# Editing a minibinder against ribonuclease P protein component 4

Our target is archaeal ribonuclease P protein component 4.

Target sequence: MESEKTMSRQNRKKNKDLSKKIAEERIQRLFELAQTNQEIHPERAQRYITLARLISMRYNVRLDREQKRSVCKHCYAYLVPGRNCRIRIKNGFVLTTCFECGKQRRIPYHRNDDKIQNE

Starting binder: SEELEELREVLADMFELFVSLVNDYIEGGDDDDDDDDDEEFFRELLDENISLVDEFVELVEAEQ

Predicted complex (target, then binder):
């Protein structure tokens, strides 16, 4: 019985490099789809965020700043201001409170960041 | 419809991820020290696949 290990090894390396690049693009797309669906299909939006998290964990792909801010660090809920979280600006900080778990995130505010204009 | 196309795209992404995990599992055979996390990840991914298929079927039936 011959072994196919050489082909398997080369395929595995190639798949890992390609998969990380594809995973990053898939994660971005899933976050965009979640935003599109959050008003009409909130359960679908949450499912897309959950899938993006699984892909991020599987391929060790870091979420970017905007993606990280839209997901609760504790319960991983997709944060939609006015529905399941509250955003406040106090004393030079942006405060986000997740109503699903009750935890709060505090981010320093700078004028160039422009986040206050979104409410 | 646009919703069906969206779900098809997401299903394709999940299928590729699932196949990648299965291939790693079969080829890896001998495993690192933290294989319990891989099994939990597998099960979670499978549950999401089932949920997505259920939603796809519901959408098809609603358009009938």
């Amino acid at each position: 019985m011959e072994s196919e290990k050489t082909m398997s090894r080369q395929n595995r390396k190639k798949n890992k490099d390609l998969s990380k690049k594809i995973a990053e693009e898939r994660i971005q797309r899933l976050f965009e789809l979640a935003q599109t669906n959050q008003e009409i299909h909130p359960e679908r939006a949450q499912r897309y965020i959950t899938l993006a998290r699984l892909i991020s964990m599987r391929y060790n792909v870091r979420l970017d700043r905007e993606q990280k801010r839209s997901v609760c660090k504790h319960c991983y809920a997709y944060l939609v201001p006015g529905r399941n979280c509250r955003i406040r600006i106090k004393n030079g900080f942006v405060l986000t409170t997740c109503f699903e778990c009750g935890k709060q995130r505090r981010i320093p505010y700078h004028r160039n960041d422009d986040k206050i204009q979104n409410e | 419809s646009e919703e069906l196309e969206e779900l098809r795209e997401v299903l394709a992404d999940m299928f590729e991820l699932f196949v990648s995990l299965v291939n790693d599992y079969i080829e890896g055979g001998d495993d690192d020290d933290d294989d319990d996390d891989d099994e939990e990840f597998f099960r979670e991914l499978l549950d999401e696949n089932i949920s997505l298929v259920d939603e796809f079927v519901e959408l098809v039936e609603a358009e009938q």

Every structure here is computed, and every verdict on binding comes from a prediction of the interface rather than a measurement.

## E9I/E55R

Let's begin with E9I/E55R, one edit in each binder helix. It ranks lower than the start, which remains our incumbent, the best design so far. Two acids give way to a hydrophobic and a basic side chain, but neither design docks reliably, so contacts cannot tell us why it falls behind.

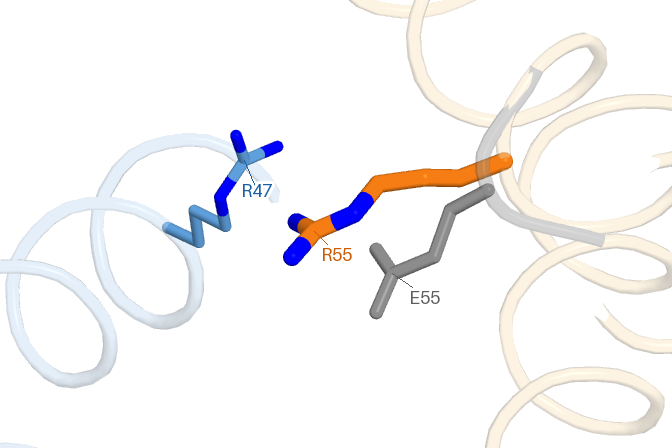
E55R near target R47, with the old binder overlaid on the new pose: old side chain gray, new one orange, target residues blue. Here and below, any dashes link polar atoms that lie close in one sampled model; the text follows the consensus of the predictions, so the two can differ.

## L17D/L45I

Next comes L17D/L45I, a poorer predicted binder. Again we have no dependable pose. Aspartate puts a charge where the first helix had a hydrophobic residue, and both replacements favor helices less than leucine does, so the fold may suffer.

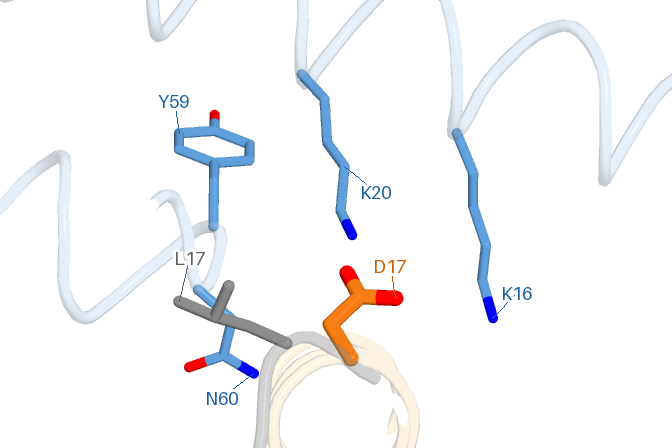
L17D near target K16, K20, Y59 and N60, old binder overlaid.

## E27R

E27R, a charge reversal at the end of the first helix, is predicted to be harmful. Added positive charge may suit this basic target poorly, though we have no contacts to check that against.

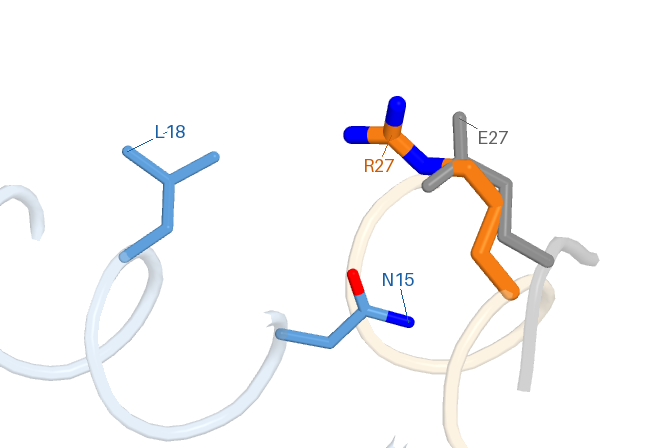
E27R beside target N15 and L18, old binder overlaid.

## L7M/E44I

With L7M/E44I, the design is less likely to bind, by the model. The first helix gets a more flexible side chain and the second loses an acid. Placement stays uncertain, leaving the result unexplained.

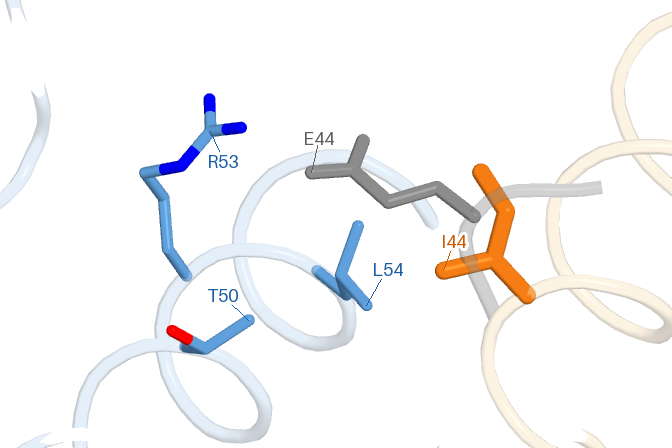
E44I with target T50, R53 and L54.

## S20V/E55Y

S20V/E55Y ranks lower, so we still hold the starting design. Each helix becomes more hydrophobic, but that is not enough to settle the binder on a site.

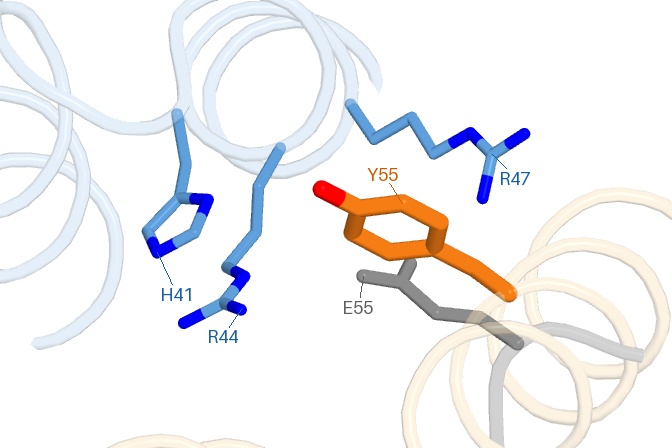
E55Y near target H41, R44 and R47.

## D38E/E48Q

Now take D38E/E48Q, both in the second helix. This variant is a better predicted binder and becomes the incumbent. We also get a credible pose: binder Q48 lies against target T50 and L51, while binder E38 has no consistent partner. A neutral amide may suit that partly nonpolar patch better than an acid, but the edits arrive together and we cannot divide the credit.

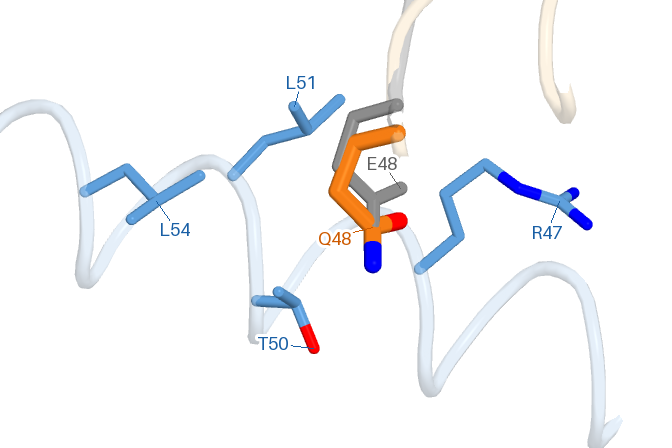
E48Q with target R47, T50, L51 and L54.

## V10W/M14W

V10W/M14W is expected to reduce affinity sharply. In the incumbent's first helix, V10 rests against target L30 and Y48, and binder M14 against target L51. With two tryptophans, the pose becomes uncertain. These sites are already occupied, and the rings probably bring more bulk than they can take.

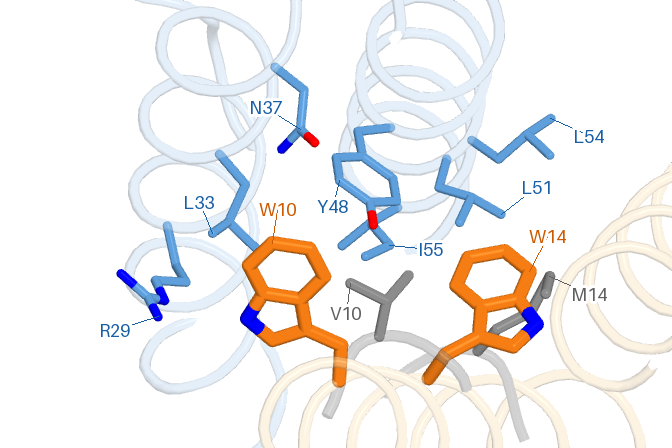
V10W/M14W overlaid on the earlier pose, near target L33, Y48, L51 and I55.

## L7D/L21Y/D24S

L7D/L21Y/D24S, all in the first helix, ranks far lower. Binder L7 had leaned on target R44 and Y48, while binder L21 and D24 met target R58 through packing and a salt bridge, respectively. No reliable pose remains. Putting a charge at a packing site or removing the bridging acid could each contribute.

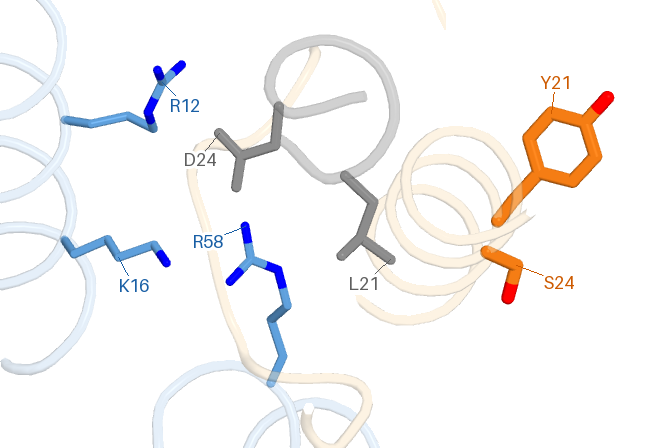
L21Y/D24S overlaid on the earlier pose, near target R12, K16 and R58.

## Q48S

Q48S alone is predicted to be harmful. The binder's glutamine had reached target T50 and L51, and with serine the docking is unresolved. Both side chains are neutral and polar, which suggests that length matters here.

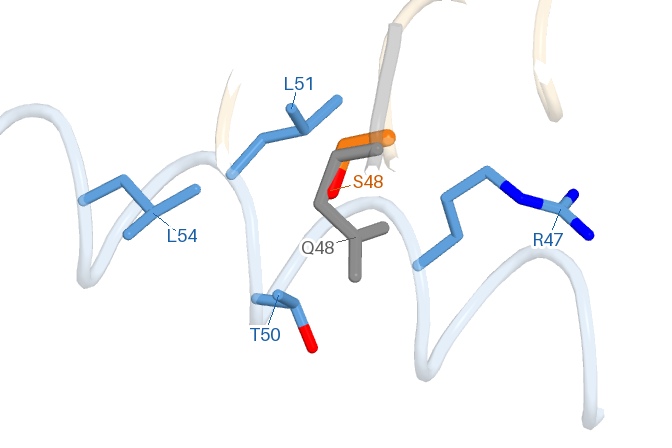
Q48S beside target R47, T50, L51 and L54.

## S51G

S51G, in the second helix, is much more likely to bind, by the model, and we carry it forward. Serine sat against target R47, whereas glycine only grazes it.

Notice what happens elsewhere. Binder Q48 gains a hydrogen bond to target R47, and binder E3 settles against target H41. Target R58 switches its salt bridge from binder D24 to E38. Glycine usually costs helix stability, but here removing a side chain may let the binder seat better.

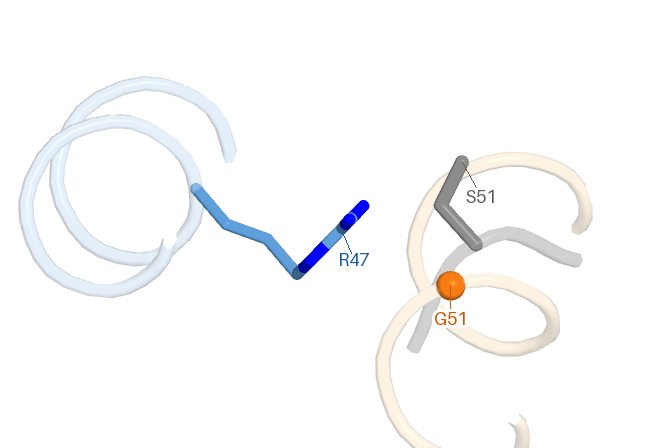
S51G next to target R47.

## E3Q/V10A/G51Q

E3Q/V10A/G51Q gives a far poorer predicted binder, with no clear placement. Binder E3 had hydrogen-bonded to target H41 and paired with target R44, and glutamine cannot keep that salt bridge. Alanine offers target Y48 less surface than valine, and glutamine at binder position 51 may crowd target R47. Any of these could matter.

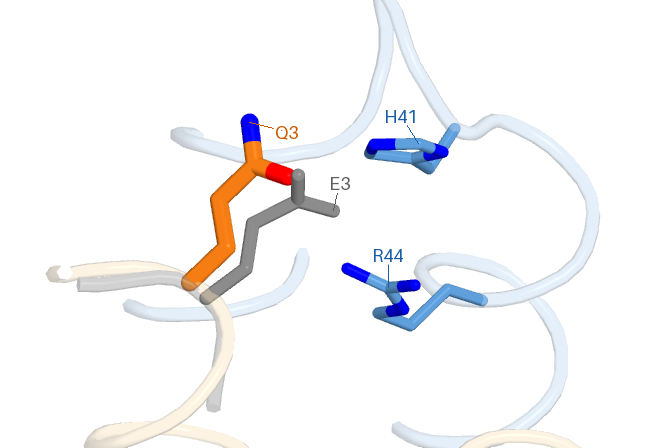
E3Q overlaid on the earlier pose, near target H41 and R44.

## E38W/E55F

E38W/E55F is predicted to be very harmful. These glutamates hold widely spaced points on the second helix: binder E38 pairs with target R58, and binder E55 with target R44 and R47. Aromatic rings can stack on arginine but cannot form salt bridges, which may be why the pose is no longer dependable.

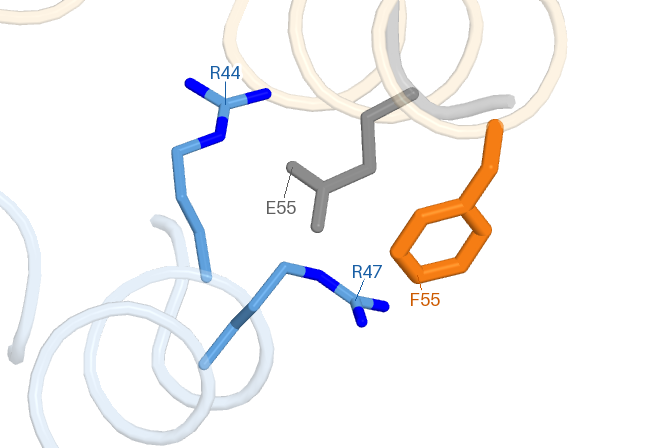
E55F overlaid on the earlier pose, near target R44 and R47.

## E3K/F41Y

E3K/F41Y ranks lower, though we can still read its interface. Binder K3 gives up the glutamate's contacts with target H41 and R44. Nearby, binder E6 loses its hydrogen bonds to target N37 and Y48, and binder L7 leaves target R44.

In the second helix, Y41 keeps packing against target L54, hydrogen-bonds to its backbone, and trades target R58 for M57. Other gains, including a salt bridge from binder D13 to target R29, do not compensate. Repulsion between the lysine and target R44 is plausible, but that edit is not isolated.

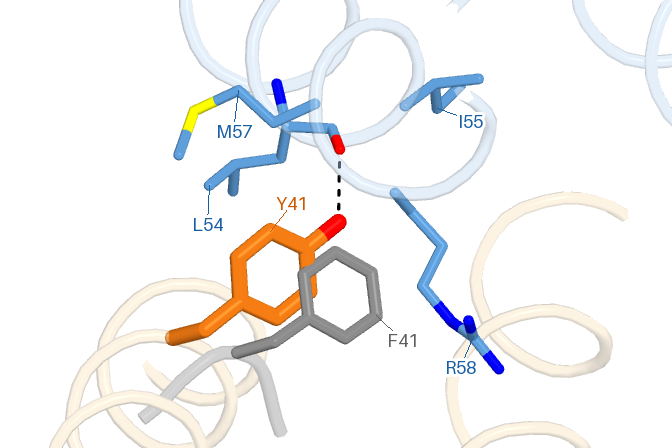
F41Y with target L54, I55, M57 and R58.

## E6L/M14N/E55D

For E6L/M14N/E55D, the expected loss of affinity is large, and the docking turns uncertain. Leucine cannot make binder E6's hydrogen bonds to target N37 and Y48. Asparagine puts a polar group where methionine met target L51 and I55, and aspartate shortens the reach toward target R44 and R47. Each is a possible mismatch.

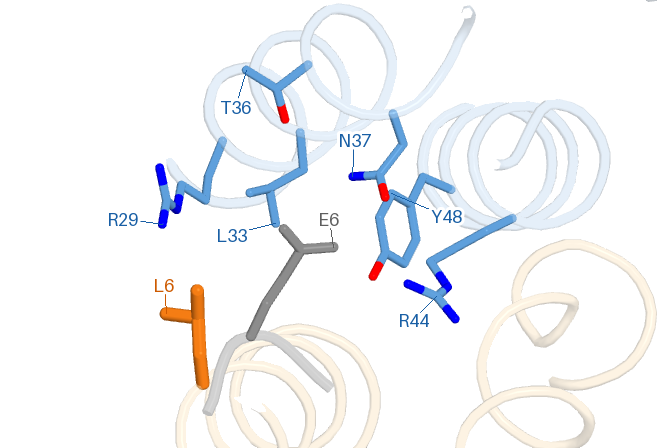
E6L overlaid on the earlier pose, near target L33, N37 and Y48.

## D13E/E16K/L17S

D13E/E16K/L17S is far less likely to bind, by the model, and has no trustworthy pose. All three first-helix positions had faced target R26: binder D13 formed a salt bridge, E16 brushed it, and L17 packed against it and against target I55 and Y59. Lysine may repel that arginine, while serine probably leaves the hydrophobic patch uncovered.

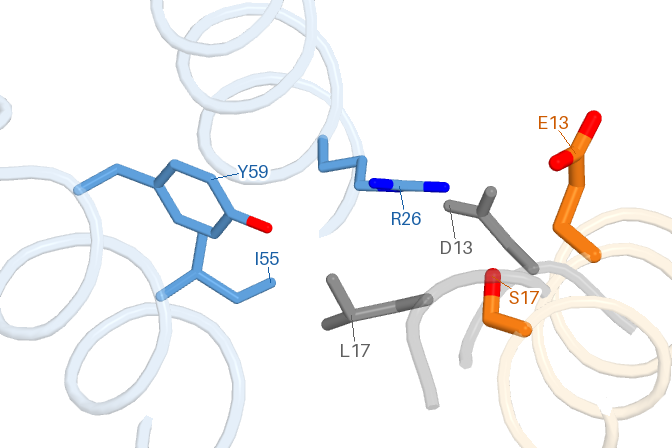
D13E/L17S overlaid on the earlier pose, near target R26, I55 and Y59.

## Q48M/E55D

Q48M/E55D ranks far lower. Binder M48 lies against target R47, T50 and L51 but lacks glutamine's hydrogen bond to that arginine. Binder D55 keeps the salt bridge to target R47 and loses the one to R44.

Binder V10, L45 and L52 gain packing, while E3, E6 and L7 lose contacts around target H41, R44 and Y48. The likely lesson is that extra packing does not replace this polar network.

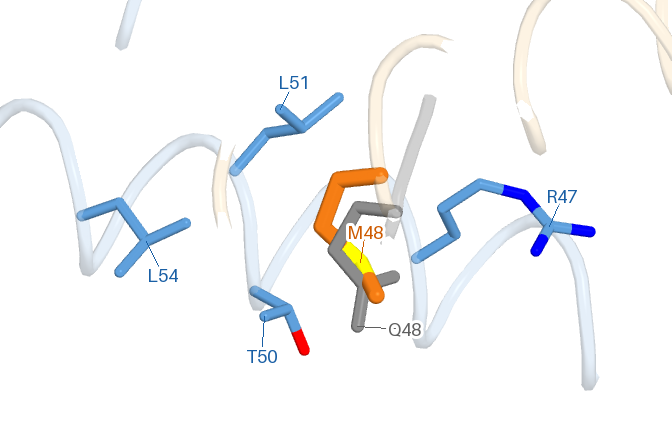
Q48M among target R47, T50, L51 and L54.

## L17Y/Q48L/E55D

L17Y/Q48L/E55D is a much poorer predicted binder, and its placement is unclear. Once more we remove the amide that bonded to target R47 and shorten the acid facing target R44. Tyrosine also adds bulk near target I55 and Y59. E55D has appeared only alongside other edits, so its own share is unknown.

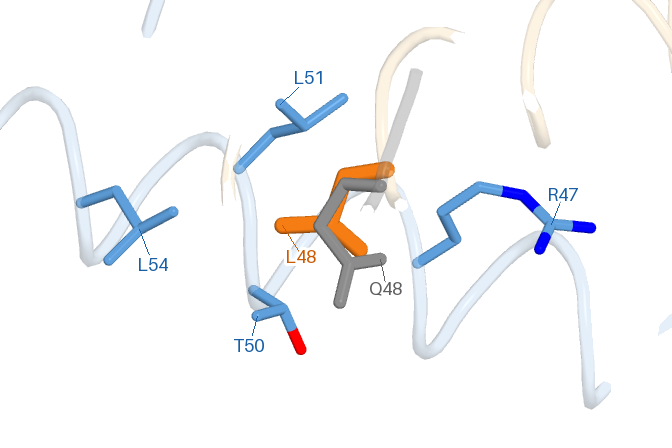
Q48L with target R47, T50, L51 and L54.

## L17M/S20I/L45F

L17M/S20I/L45F is expected to enhance affinity and becomes the incumbent. Binder M17 keeps target I55 and Y59 and exchanges R26 for A23. Binder I20 reaches target S19 and I22, where serine had no lasting contact. On the second helix, F45 nestles against target L51, L54 and I55, where leucine only skimmed the first two.

Binder D24 also gains hydrogen bonds to target S19 and Y59. Target Y48 picks up binder L52 but loses its hydrogen bond with binder E6. Together, the edits appear to fill out the hydrophobic interface while sparing the acids around it.

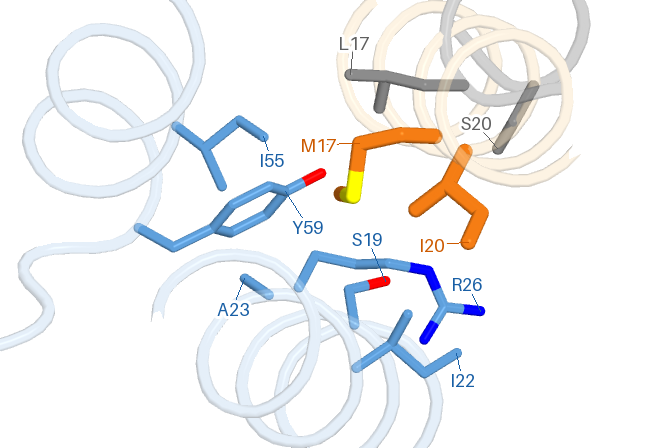
L17M/S20I with target S19, I22, A23, R26, I55 and Y59.

## E6D/E27Q/F41R

E6D/E27Q/F41R is predicted to be strongly harmful, and no convincing pose emerges. Binder E6 had reached target L33 and N37, where aspartate may fall short. Binder E27 had only brushed target R12 and N15. Binder F41 had covered target L54 and R58, so arginine there may bring like charges together.

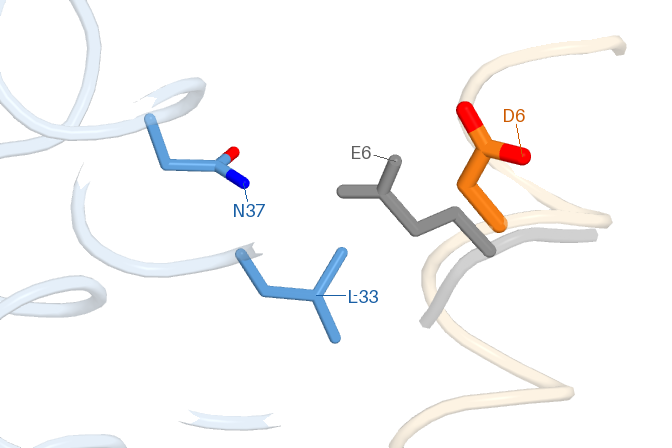
E6D overlaid on the earlier pose, near target L33 and N37.

## L17M/S20I/D38E/L45F/E48Q/S51G

Our best design combines D38E/E48Q, S51G and L17M/S20I/L45F. It ranks far higher than the start, and its interface is predicted with confidence.

Final binder: SEELEELREVLADMFEMFVILVNDYIEGGDDDDDDDDEEEFFREFLDQNIGLVDEFVELVEAEQ

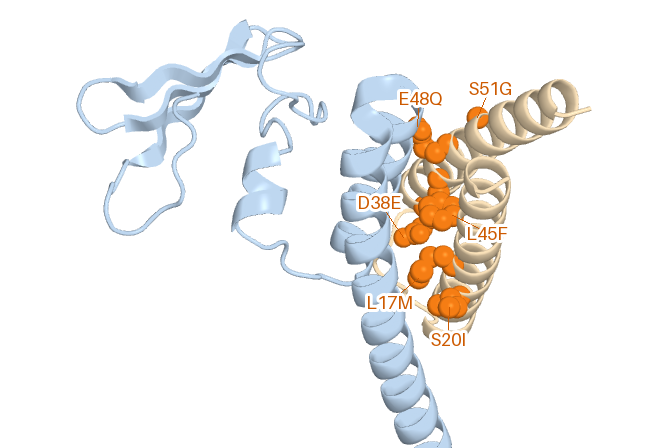
The final complex, target pale blue and binder pale orange, with side chains that differ from the start as orange spheres.

So what does this target want? The predictions favor a hydrophobic center spanning both binder helices. Binder M14, M17, F41 and F45 cover the patch around target L51, L54, I55 and Y59. Binder V10 extends it to target Y48, binder I20 to target I22, and binder L7 and L21 lie against target arginines.

Around that center, they favor acids with enough reach: binder E3 and E55 for target R44, E55 also for target R47, E16 for target R26, and E38 for target R58. Binder E6, D24 and Q48 supply hydrogen bonds. At binder position 51 they favor glycine, the one gain we can assign to a single edit.

The warnings are less certain, because most come from combined edits. The predictions argue against putting positive charges near the target's arginines, shortening or removing the bridging acids, replacing binder Q48, making the center polar, or crowding binder positions 10 and 14 with tryptophans.